Stepwise replacements in a nanobody against a YdhG-like protein

The starting design was a 117-residue nanobody (VHH) modelled against a YdhG-like domain-containing protein from Flavobacteriia. The target sequence may represent just one domain of that protein.

Target: MANPKARNTVEYISFSPKWESHFNAIHKVLQNTELEETIKWGAPCYTFKGKNLIGMVGFKNHCAVWFHKGALLKDDNDILINAQPGKTQMLRQIRYTENETVDTQLLENYISETIENEKG

Starting design: QVQLVESGGGLVQAGGSLRLSCAASGIIFSEFNMAWYRQDPGKQRALVARIYRAGYIYYDDSVKGRFTISRDNAKNTVHLQMNSLKPEDTAVYYCNALSRAYNLNYWGQGTQVTVSS

In silico complex, binder last:
């Protein structure tokens, strides 16, 4: 859920109590990277050299980590969703329902890969 | 036609063990992420464990250390070894086969697990 009053990720998380544990886990993984944290479109956005790379956002029935260049990920385990088939070529997401915990090791692997893709 | 057939459910005392099996037919089994879900009456199905096609495994926190998911691609089966069962584990357990790449999502009929105190 976008929140136009959130000024940073910690504030965004505080406004989203349903997803607080999920967002705390996602944010902790992202804080251990070289990505720059900001707010775009009312939600956390993580950039590499000024380019949007990763976002996180909550919805009614799930939350998601968005990969702006997700199509470049190998995804050998077939976990990425193309939520807008035919409309974007690159956007992919990992979704979590309320009854799932964030698998931080799996998420870290995907985040590390997309950062390395930007360096190459 | 696609079939997912669960077996191994039943009644067990708290602290006991059960092994669930799911036999799949009509799919290229090695290409699917296989999972066990469970459903309490009046609630949505909740993910218990998933074993992904490339071997990565996810467990819900409530079952970590007690349940083990495994798959046998040669036999087209997925299993859930359930140890140290609690009354809270009582539910209908469903086998699920998911392919994001092919946009396919299949469910079994479910098997009842009842854990008595």

Residues are numbered sequentially along each chain, without an antibody numbering scheme. All structures and binding effects here were computed rather than measured, and they may be mistaken.

The nanobody sat across two acidic loop segments of the target, Asp75 to Ile81 and Glu98 to Asp103, and reached the helical Leu106. The first segment was held by the binder's Asn33 in CDR1, Tyr52, Arg53 and Ala54 in CDR2, and Arg100 and Ala101 in CDR3. The second was met by its framework Leu47 and by Tyr56 and Tyr58 in CDR2. Each step made one replacement in the best design so far.

1. Y52K replaced a CDR2 tyrosine that packed against the target's Asn77 and Ile79. The variant came out far behind the starting design in the prediction, and it could not be placed reliably on the target. Although the wider surface is acidic, these immediate neighbours are uncharged, so a lysine may have found nothing to offset its charge.

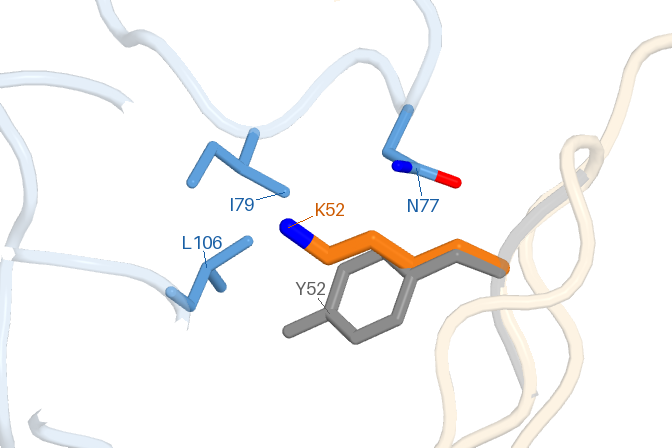
Y52K superimposed on the earlier pose near the target's Asn77, Ile79 and Leu106, with the old side chain gray, the new one orange and target residues blue. Dashes in these pictures mark polar contacts in a single prediction; the text counts only contacts that most of the models share.

2. R53H changed the CDR2 arginine that hydrogen-bonded to the backbone of the target's Asp76 and lay against Asp78. This was expected to reduce affinity greatly. No dependable pose emerged. Histidine is shorter and mostly neutral, which probably made it a weak substitute beside a cluster of aspartates.

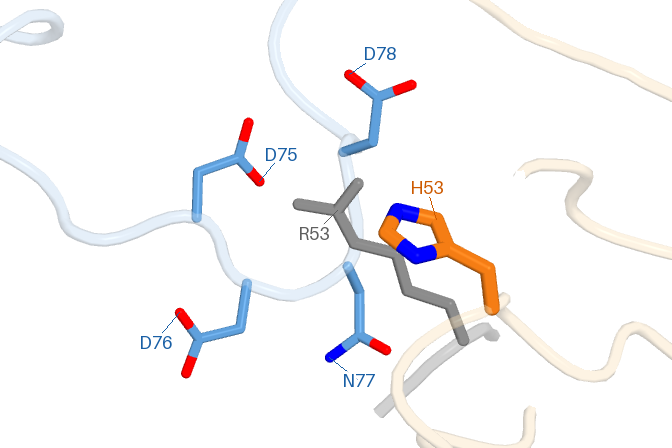
R53H beside target residues Asp75, Asp76, Asn77 and Asp78.

3. S99E altered a CDR3 serine that only grazed the target's Asp78. The result was a poorer predicted binder than the start. The glutamate brought its negative charge close to Asp78, so repulsion is a plausible contributor, perhaps along with its extra bulk.

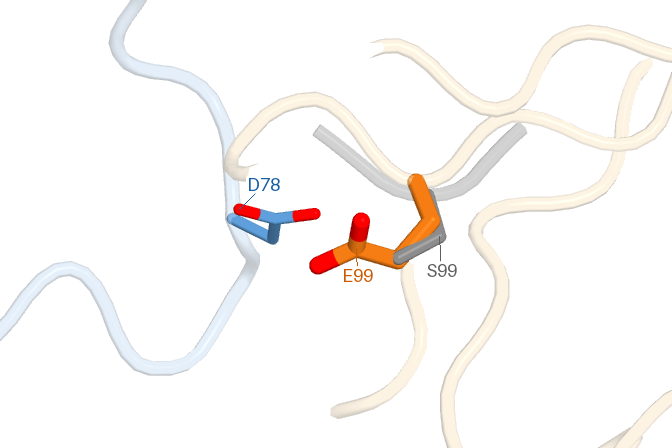
S99E near the target's Asp78.

4. Y56H exchanged a CDR2 tyrosine that touched the target's Asp103 and Leu106, hydrogen-bonding to the former and to the backbone of the latter. It came out ahead in the prediction and became the best design so far. His56 kept a hydrogen bond to Asp103 and the packing on Leu106, but gave up the other contacts. A compact polar ring may have fitted better here, though the contacts alone do not explain the gain.

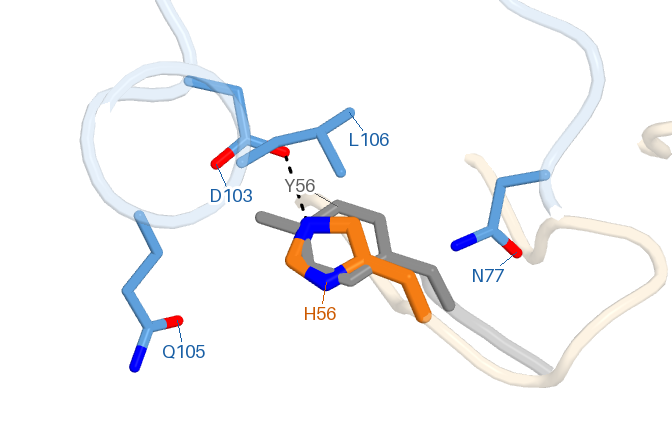
Y56H among the target's Asn77, Asp103, Gln105 and Leu106.

5. Y52T, made on the Y56H design, replaced the tyrosine that by then rested on the target's Asn77, Ile79 and Leu106. The change was expected to enhance affinity, and it was carried forward. Thr52 packed on Asn77 and hydrogen-bonded to it, while the hydrophobic contacts and a bond from the binder's Ala54 backbone to Asn77 disappeared. Together with step 1, this suggests that a short, neutral partner for Asn77 suited the site better than a large ring or a long cation.

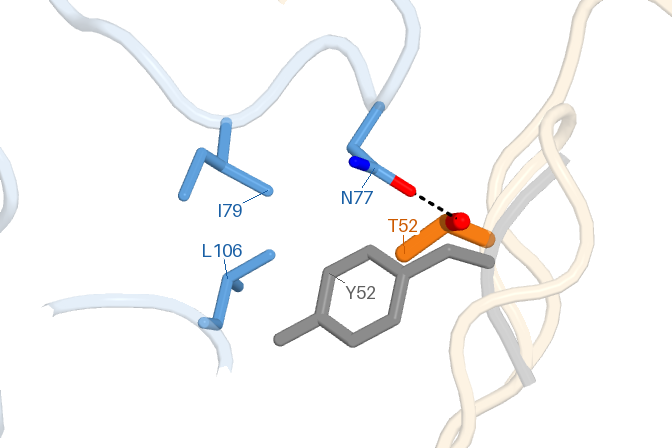
Y52T with the target's Asn77, Ile79 and Leu106.

6. S99N, made on Y52T/Y56H, revisited the binder serine at the fringe of the target's Asp78. It was a much poorer predicted binder, and its placement on the target was uncertain. Asparagine is neutral, so charge could not be the whole problem at this position. The CDR3 loop may need a small residue here to hold its shape.

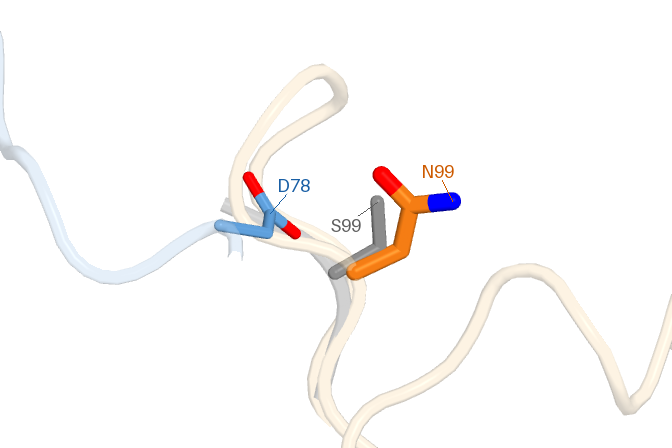
S99N overlaid on the earlier pose, next to the target's Asp78.

7. N33Y replaced the CDR1 asparagine that hydrogen-bonded to the backbone of the target's Asn77 and Asp78. The prediction put it far behind the best design so far and yielded no trustworthy pose. A small amide can approach a loop's main chain closely, whereas a tyrosine ring probably crowded it.

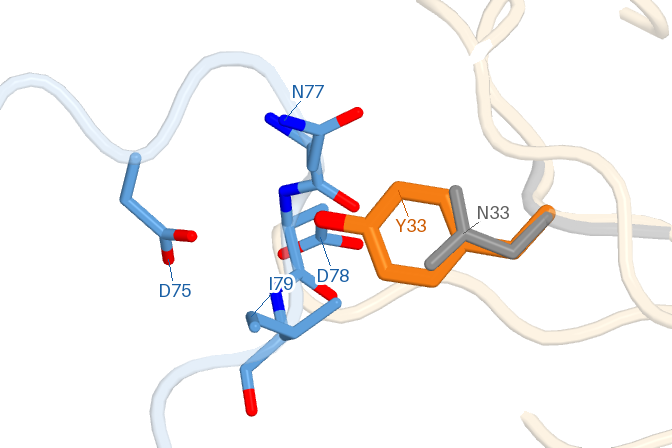
N33Y overlaid on the earlier pose, with the target's Asp75, Asn77, Asp78 and Ile79.

8. R100S shortened the CDR3 arginine whose side chain lay along the target's Asp78, Ile79 and Ile81 and whose backbone bonded to Asp78. Affinity was expected to fall. Ser100 hydrogen-bonded to Asp78 and touched Ile79, but no longer reached Ile81, and the pose shifted. The binder's Asn33 traded its bond to Asn77 for more contact with Asp78, and its Gln44 found the backbone of the target's Glu98. Meanwhile, the target's Glu100 lost its packing with the binder's Leu47 and its salt bridge with the binder's Arg50. The new bonds apparently did not repay these losses.

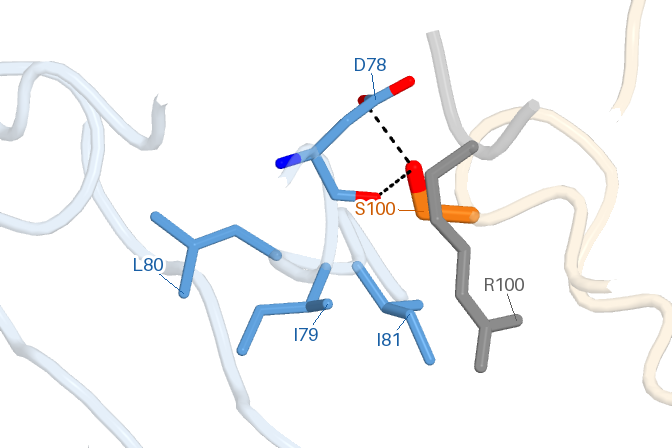
R100S beside the target's Asp78, Ile79, Leu80 and Ile81.

9. Y58R changed a CDR2 tyrosine that hydrogen-bonded to both the side chain and backbone of the target's Thr101 and packed on Asp103. This variant came out far behind in the prediction. Arg58 turned instead to the target's Glu100, packing on it and forming a salt bridge, while the binder's Leu47 and Arg50 lost their hold on that glutamate. In effect, the design seems to have swapped one salt bridge for another and paid with the bonds to Thr101.

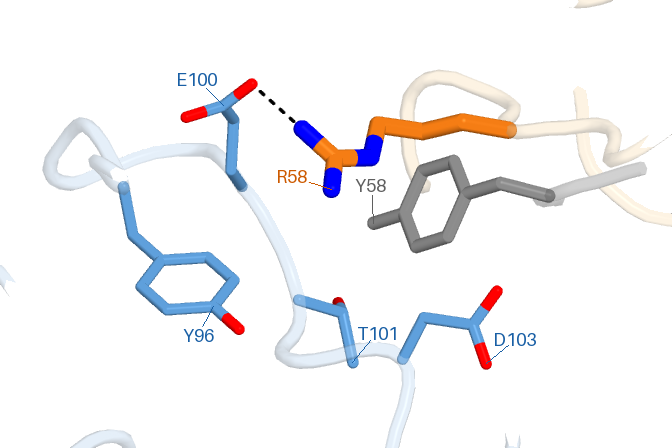
Y58R with the target's Tyr96, Glu100, Thr101 and Asp103.

10. R53L put leucine in place of the binder arginine that bonded to the target's Asp76 backbone and packed on Asp78. It made a poorer predicted binder. Leu53 rested against Asn77 and Asp78, but its hydrocarbon side chain could offer neither a hydrogen bond nor a positive charge. Packing alone appeared insufficient on this acidic loop.

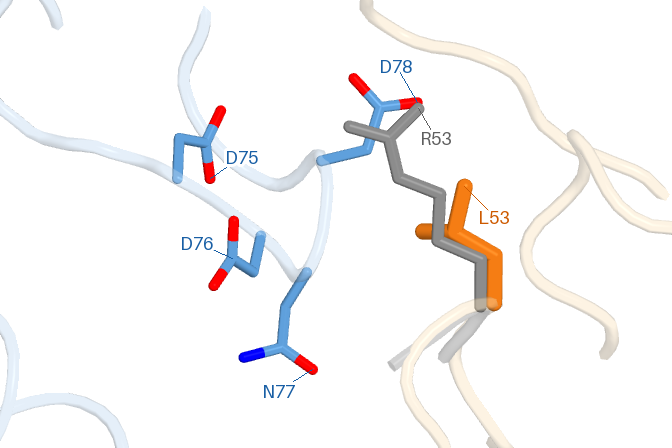
R53L against the target segment from Asp75 to Asp78.

11. R100K substituted lysine for the CDR3 arginine lying over the target's Asp78, Ile79 and Ile81. The replacement was expected to reduce affinity. Lys100 retained the same packing partners and the backbone bond to Asp78, so the contacts leave the decline unexplained. Arginine's broad, flat guanidinium group may cover this surface better than lysine's small amino tip.

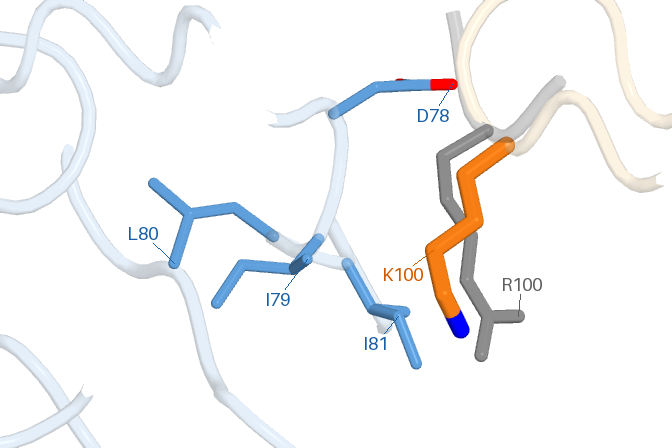
R100K alongside the target's Asp78, Ile79, Leu80 and Ile81.

12. R53Q placed a neutral amide where the binder's arginine met the target's Asp76 backbone and Asp78. The variant was a far poorer predicted binder, with no convincing pose. Glutamine can donate hydrogen bonds, yet like histidine and leucine it lacks arginine's reach and stable charge. Those features probably mattered, although it is unclear why leucine lost less than the polar residues.

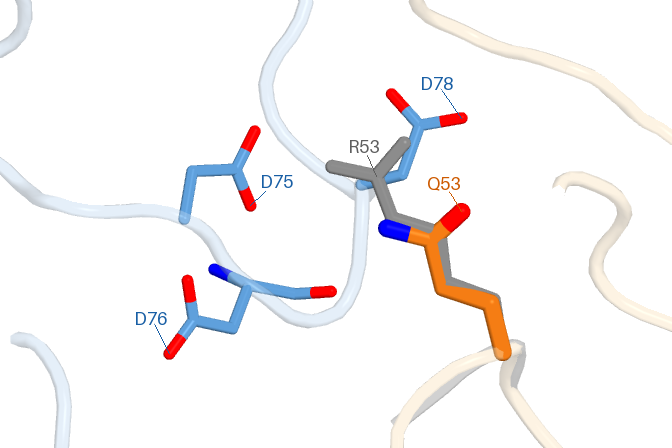
R53Q superimposed on the earlier pose, near the target's Asp75, Asp76 and Asp78.

13. R100M gave the binder a long, uncharged side chain in place of the arginine spanning the target's Asp78, Ile79 and Ile81. It came out behind in the prediction. Met100 preserved that packing and the backbone bond to Asp78, just as lysine had. Neither length nor length plus charge matched arginine, which again pointed tentatively to the guanidinium group itself.

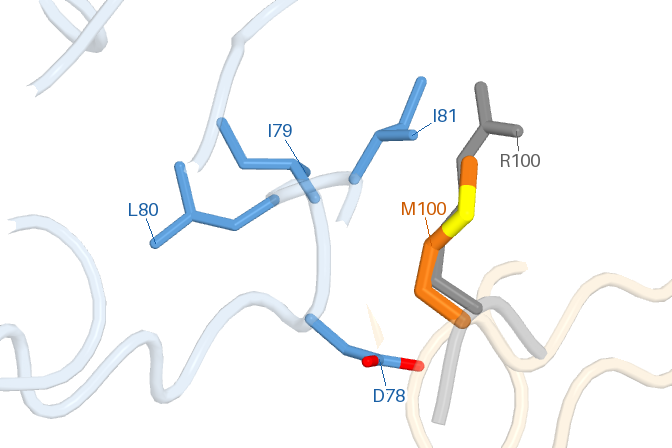
R100M next to the target segment from Asp78 to Ile81.

14. S99Y introduced an aromatic ring at the CDR3 serine that just brushed the target's Asp78. A large reduction in affinity was expected. For all its size, Tyr99 still made only marginal contact with Asp78, and the binder's Leu47 came away from the target's Glu100. The bulk may have disturbed how the nanobody sat without adding useful contact.

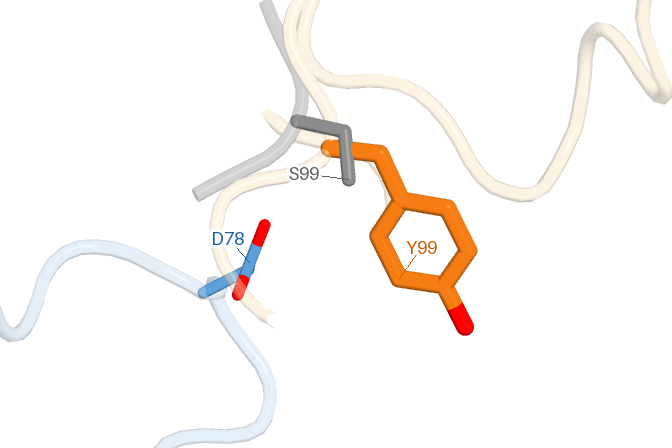
S99Y in the vicinity of the target's Asp78.

15. Y58H exchanged the binder tyrosine that bonded to the target's Thr101 and lay against Asp103. It was a better predicted binder, making Y52T/Y56H/Y58H the best design so far. His58 kept the tyrosine's contacts, and new ones appeared in the framework: the binder's Gln44 hydrogen-bonded to the target's Asn99, and its Leu47 paired with Asn99 backbone to backbone. The smaller ring may have let the framework settle closer while still serving Thr101.

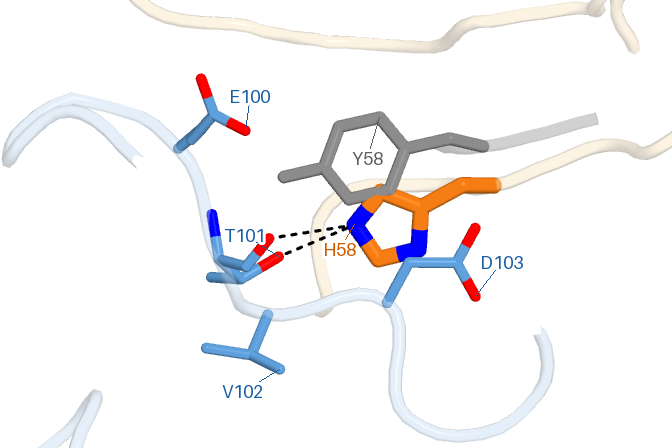
Y58H with the target's Glu100, Thr101, Val102 and Asp103.

16. H58V replaced the newly introduced histidine, the binder's partner for the target's Thr101 and Asp103. In the prediction it fell far behind. Val58 packed only on the target's Glu100, and the framework bonds to Asn99 vanished. The binder's His56 left Gln105 and gained packing on Asp103, while its Asp61 picked up a bond to Thr101. Smallness alone was evidently not enough; as with arginine, losing a ring that could bond to Thr101 seemed costly.

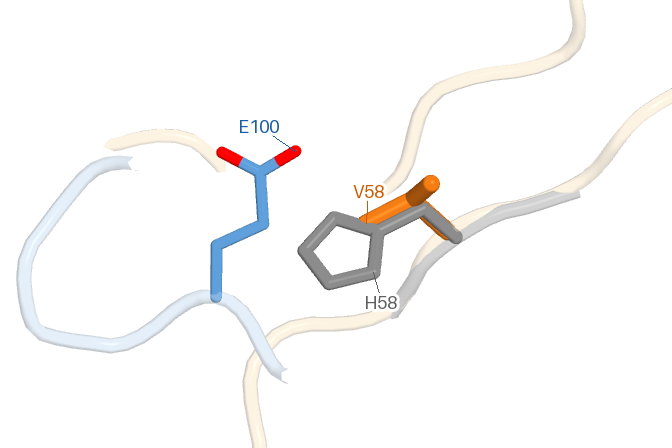
H58V near the target's Glu100, with the old binder overlaid on the new pose.

17. R100P put proline at the CDR3 position that covered the target's Asp78, Ile79 and Ile81 and bonded to Asp78 through its backbone. This was expected to reduce affinity sharply. Pro100 kept the packing, but proline has no backbone NH to donate, and the hydrogen bond was lost. The pose shifted, breaking the binder's bonds from Asn33 to the target's Asn77 and from Gln44 and Leu47 to the target's Asn99. New contacts of Asn33 with Asp78, and of Gln44 with Glu98 and Asn99, did not appear to compensate. Serine, lysine and methionine had all stayed bonded to Asp78, which may explain their milder losses.

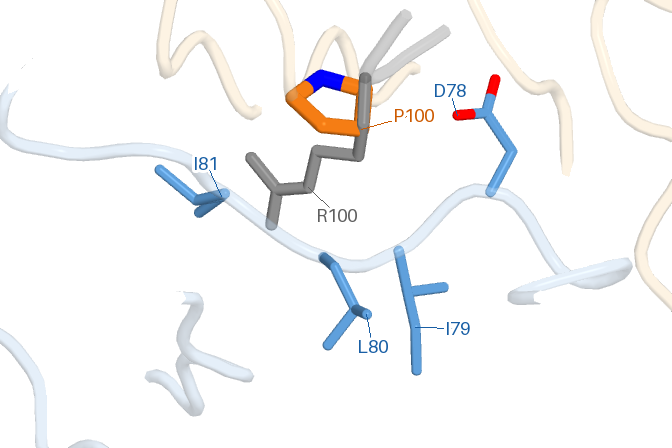
R100P beside the target's Asp78, Ile79, Leu80 and Ile81.

18. A54R enlarged a CDR2 alanine that nestled against the target's Asp76 and Asn77. The design was a much poorer predicted binder and lacked a reliable pose. A positive charge might seem suited to an acidic loop, but where a methyl group already touched the target, there was probably no room for arginine.

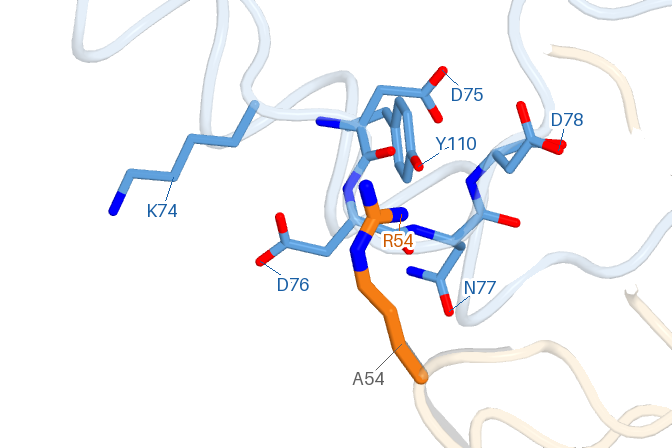
A54R overlaid on the earlier pose, with the target's Lys74 to Asp78 and Tyr110.

19. S99N was tried again, now on Y52T/Y56H/Y58H, at the binder serine that scarcely met the target's Asp78. It came out far behind in the prediction, and once more the pose was unresolved. Every larger residue tested here had fared worse, which suggests that serine helped shape CDR3 despite having so little direct contact.

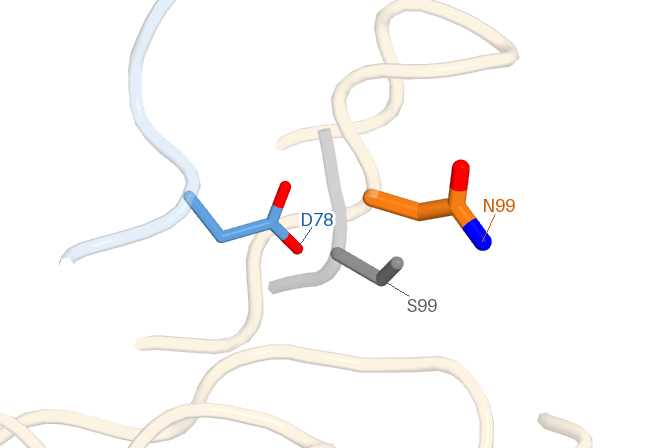
S99N shown with the target's Asp78.

The best design overall was Y52T/Y56H/Y58H, in which three CDR2 tyrosines had given way to smaller polar residues. It was a far better predicted binder than the start, and its interface was modelled with confidence.

Final design: QVQLVESGGGLVQAGGSLRLSCAASGIIFSEFNMAWYRQDPGKQRALVARITRAGHIHYDDSVKGRFTISRDNAKNTVHLQMNSLKPEDTAVYYCNALSRAYNLNYWGQGTQVTVSS

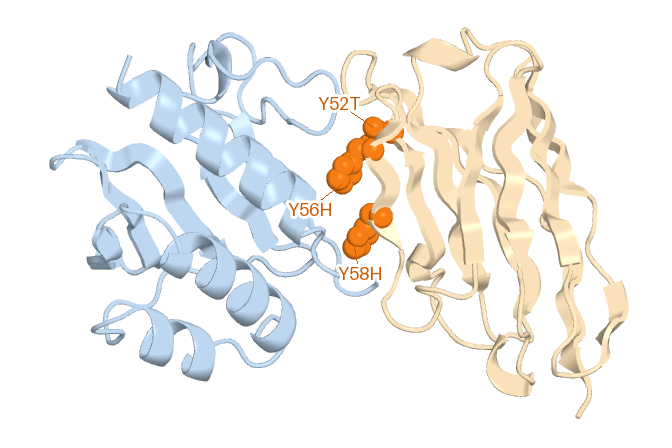
The final complex, with the target pale blue, the binder pale orange and the side chains changed by Y52T/Y56H/Y58H as orange spheres.

For this target, the predictions favor a binder that grips both acidic loop segments with closely fitted hydrogen bonds. On the first segment, they favor the binder's Asn33 against the backbone of Asn77 and Asp78, a short hydroxyl-bearing Thr52 for Asn77, and a small Ala54. Arginine was preferred at binder position 53, reaching the Asp76 backbone, and at position 100, lying over Asp78, Ile79 and Ile81. The backbones of the binder's Arg100 and Ala101 also anchored Asp78, and its Ser99 was best left alone.

On the second segment, the predictions favor compact polar rings: the binder's His56 for Asp103 and the nearby Gln105 and Leu106, and its His58 for Thr101. The binder's Gln44, Leu47 and Arg50 completed the modelled interface at the target's Asn99 and Glu100, though they were never varied.

The predictions argue against added bulk at binder positions 33, 54 and 99, against proline at 100, and against side chains at 58 that abandon the target's Thr101. They also discourage adding positive charge simply because the target is acidic, since new cations at binder positions 52, 54 and 58 all brought large predicted losses.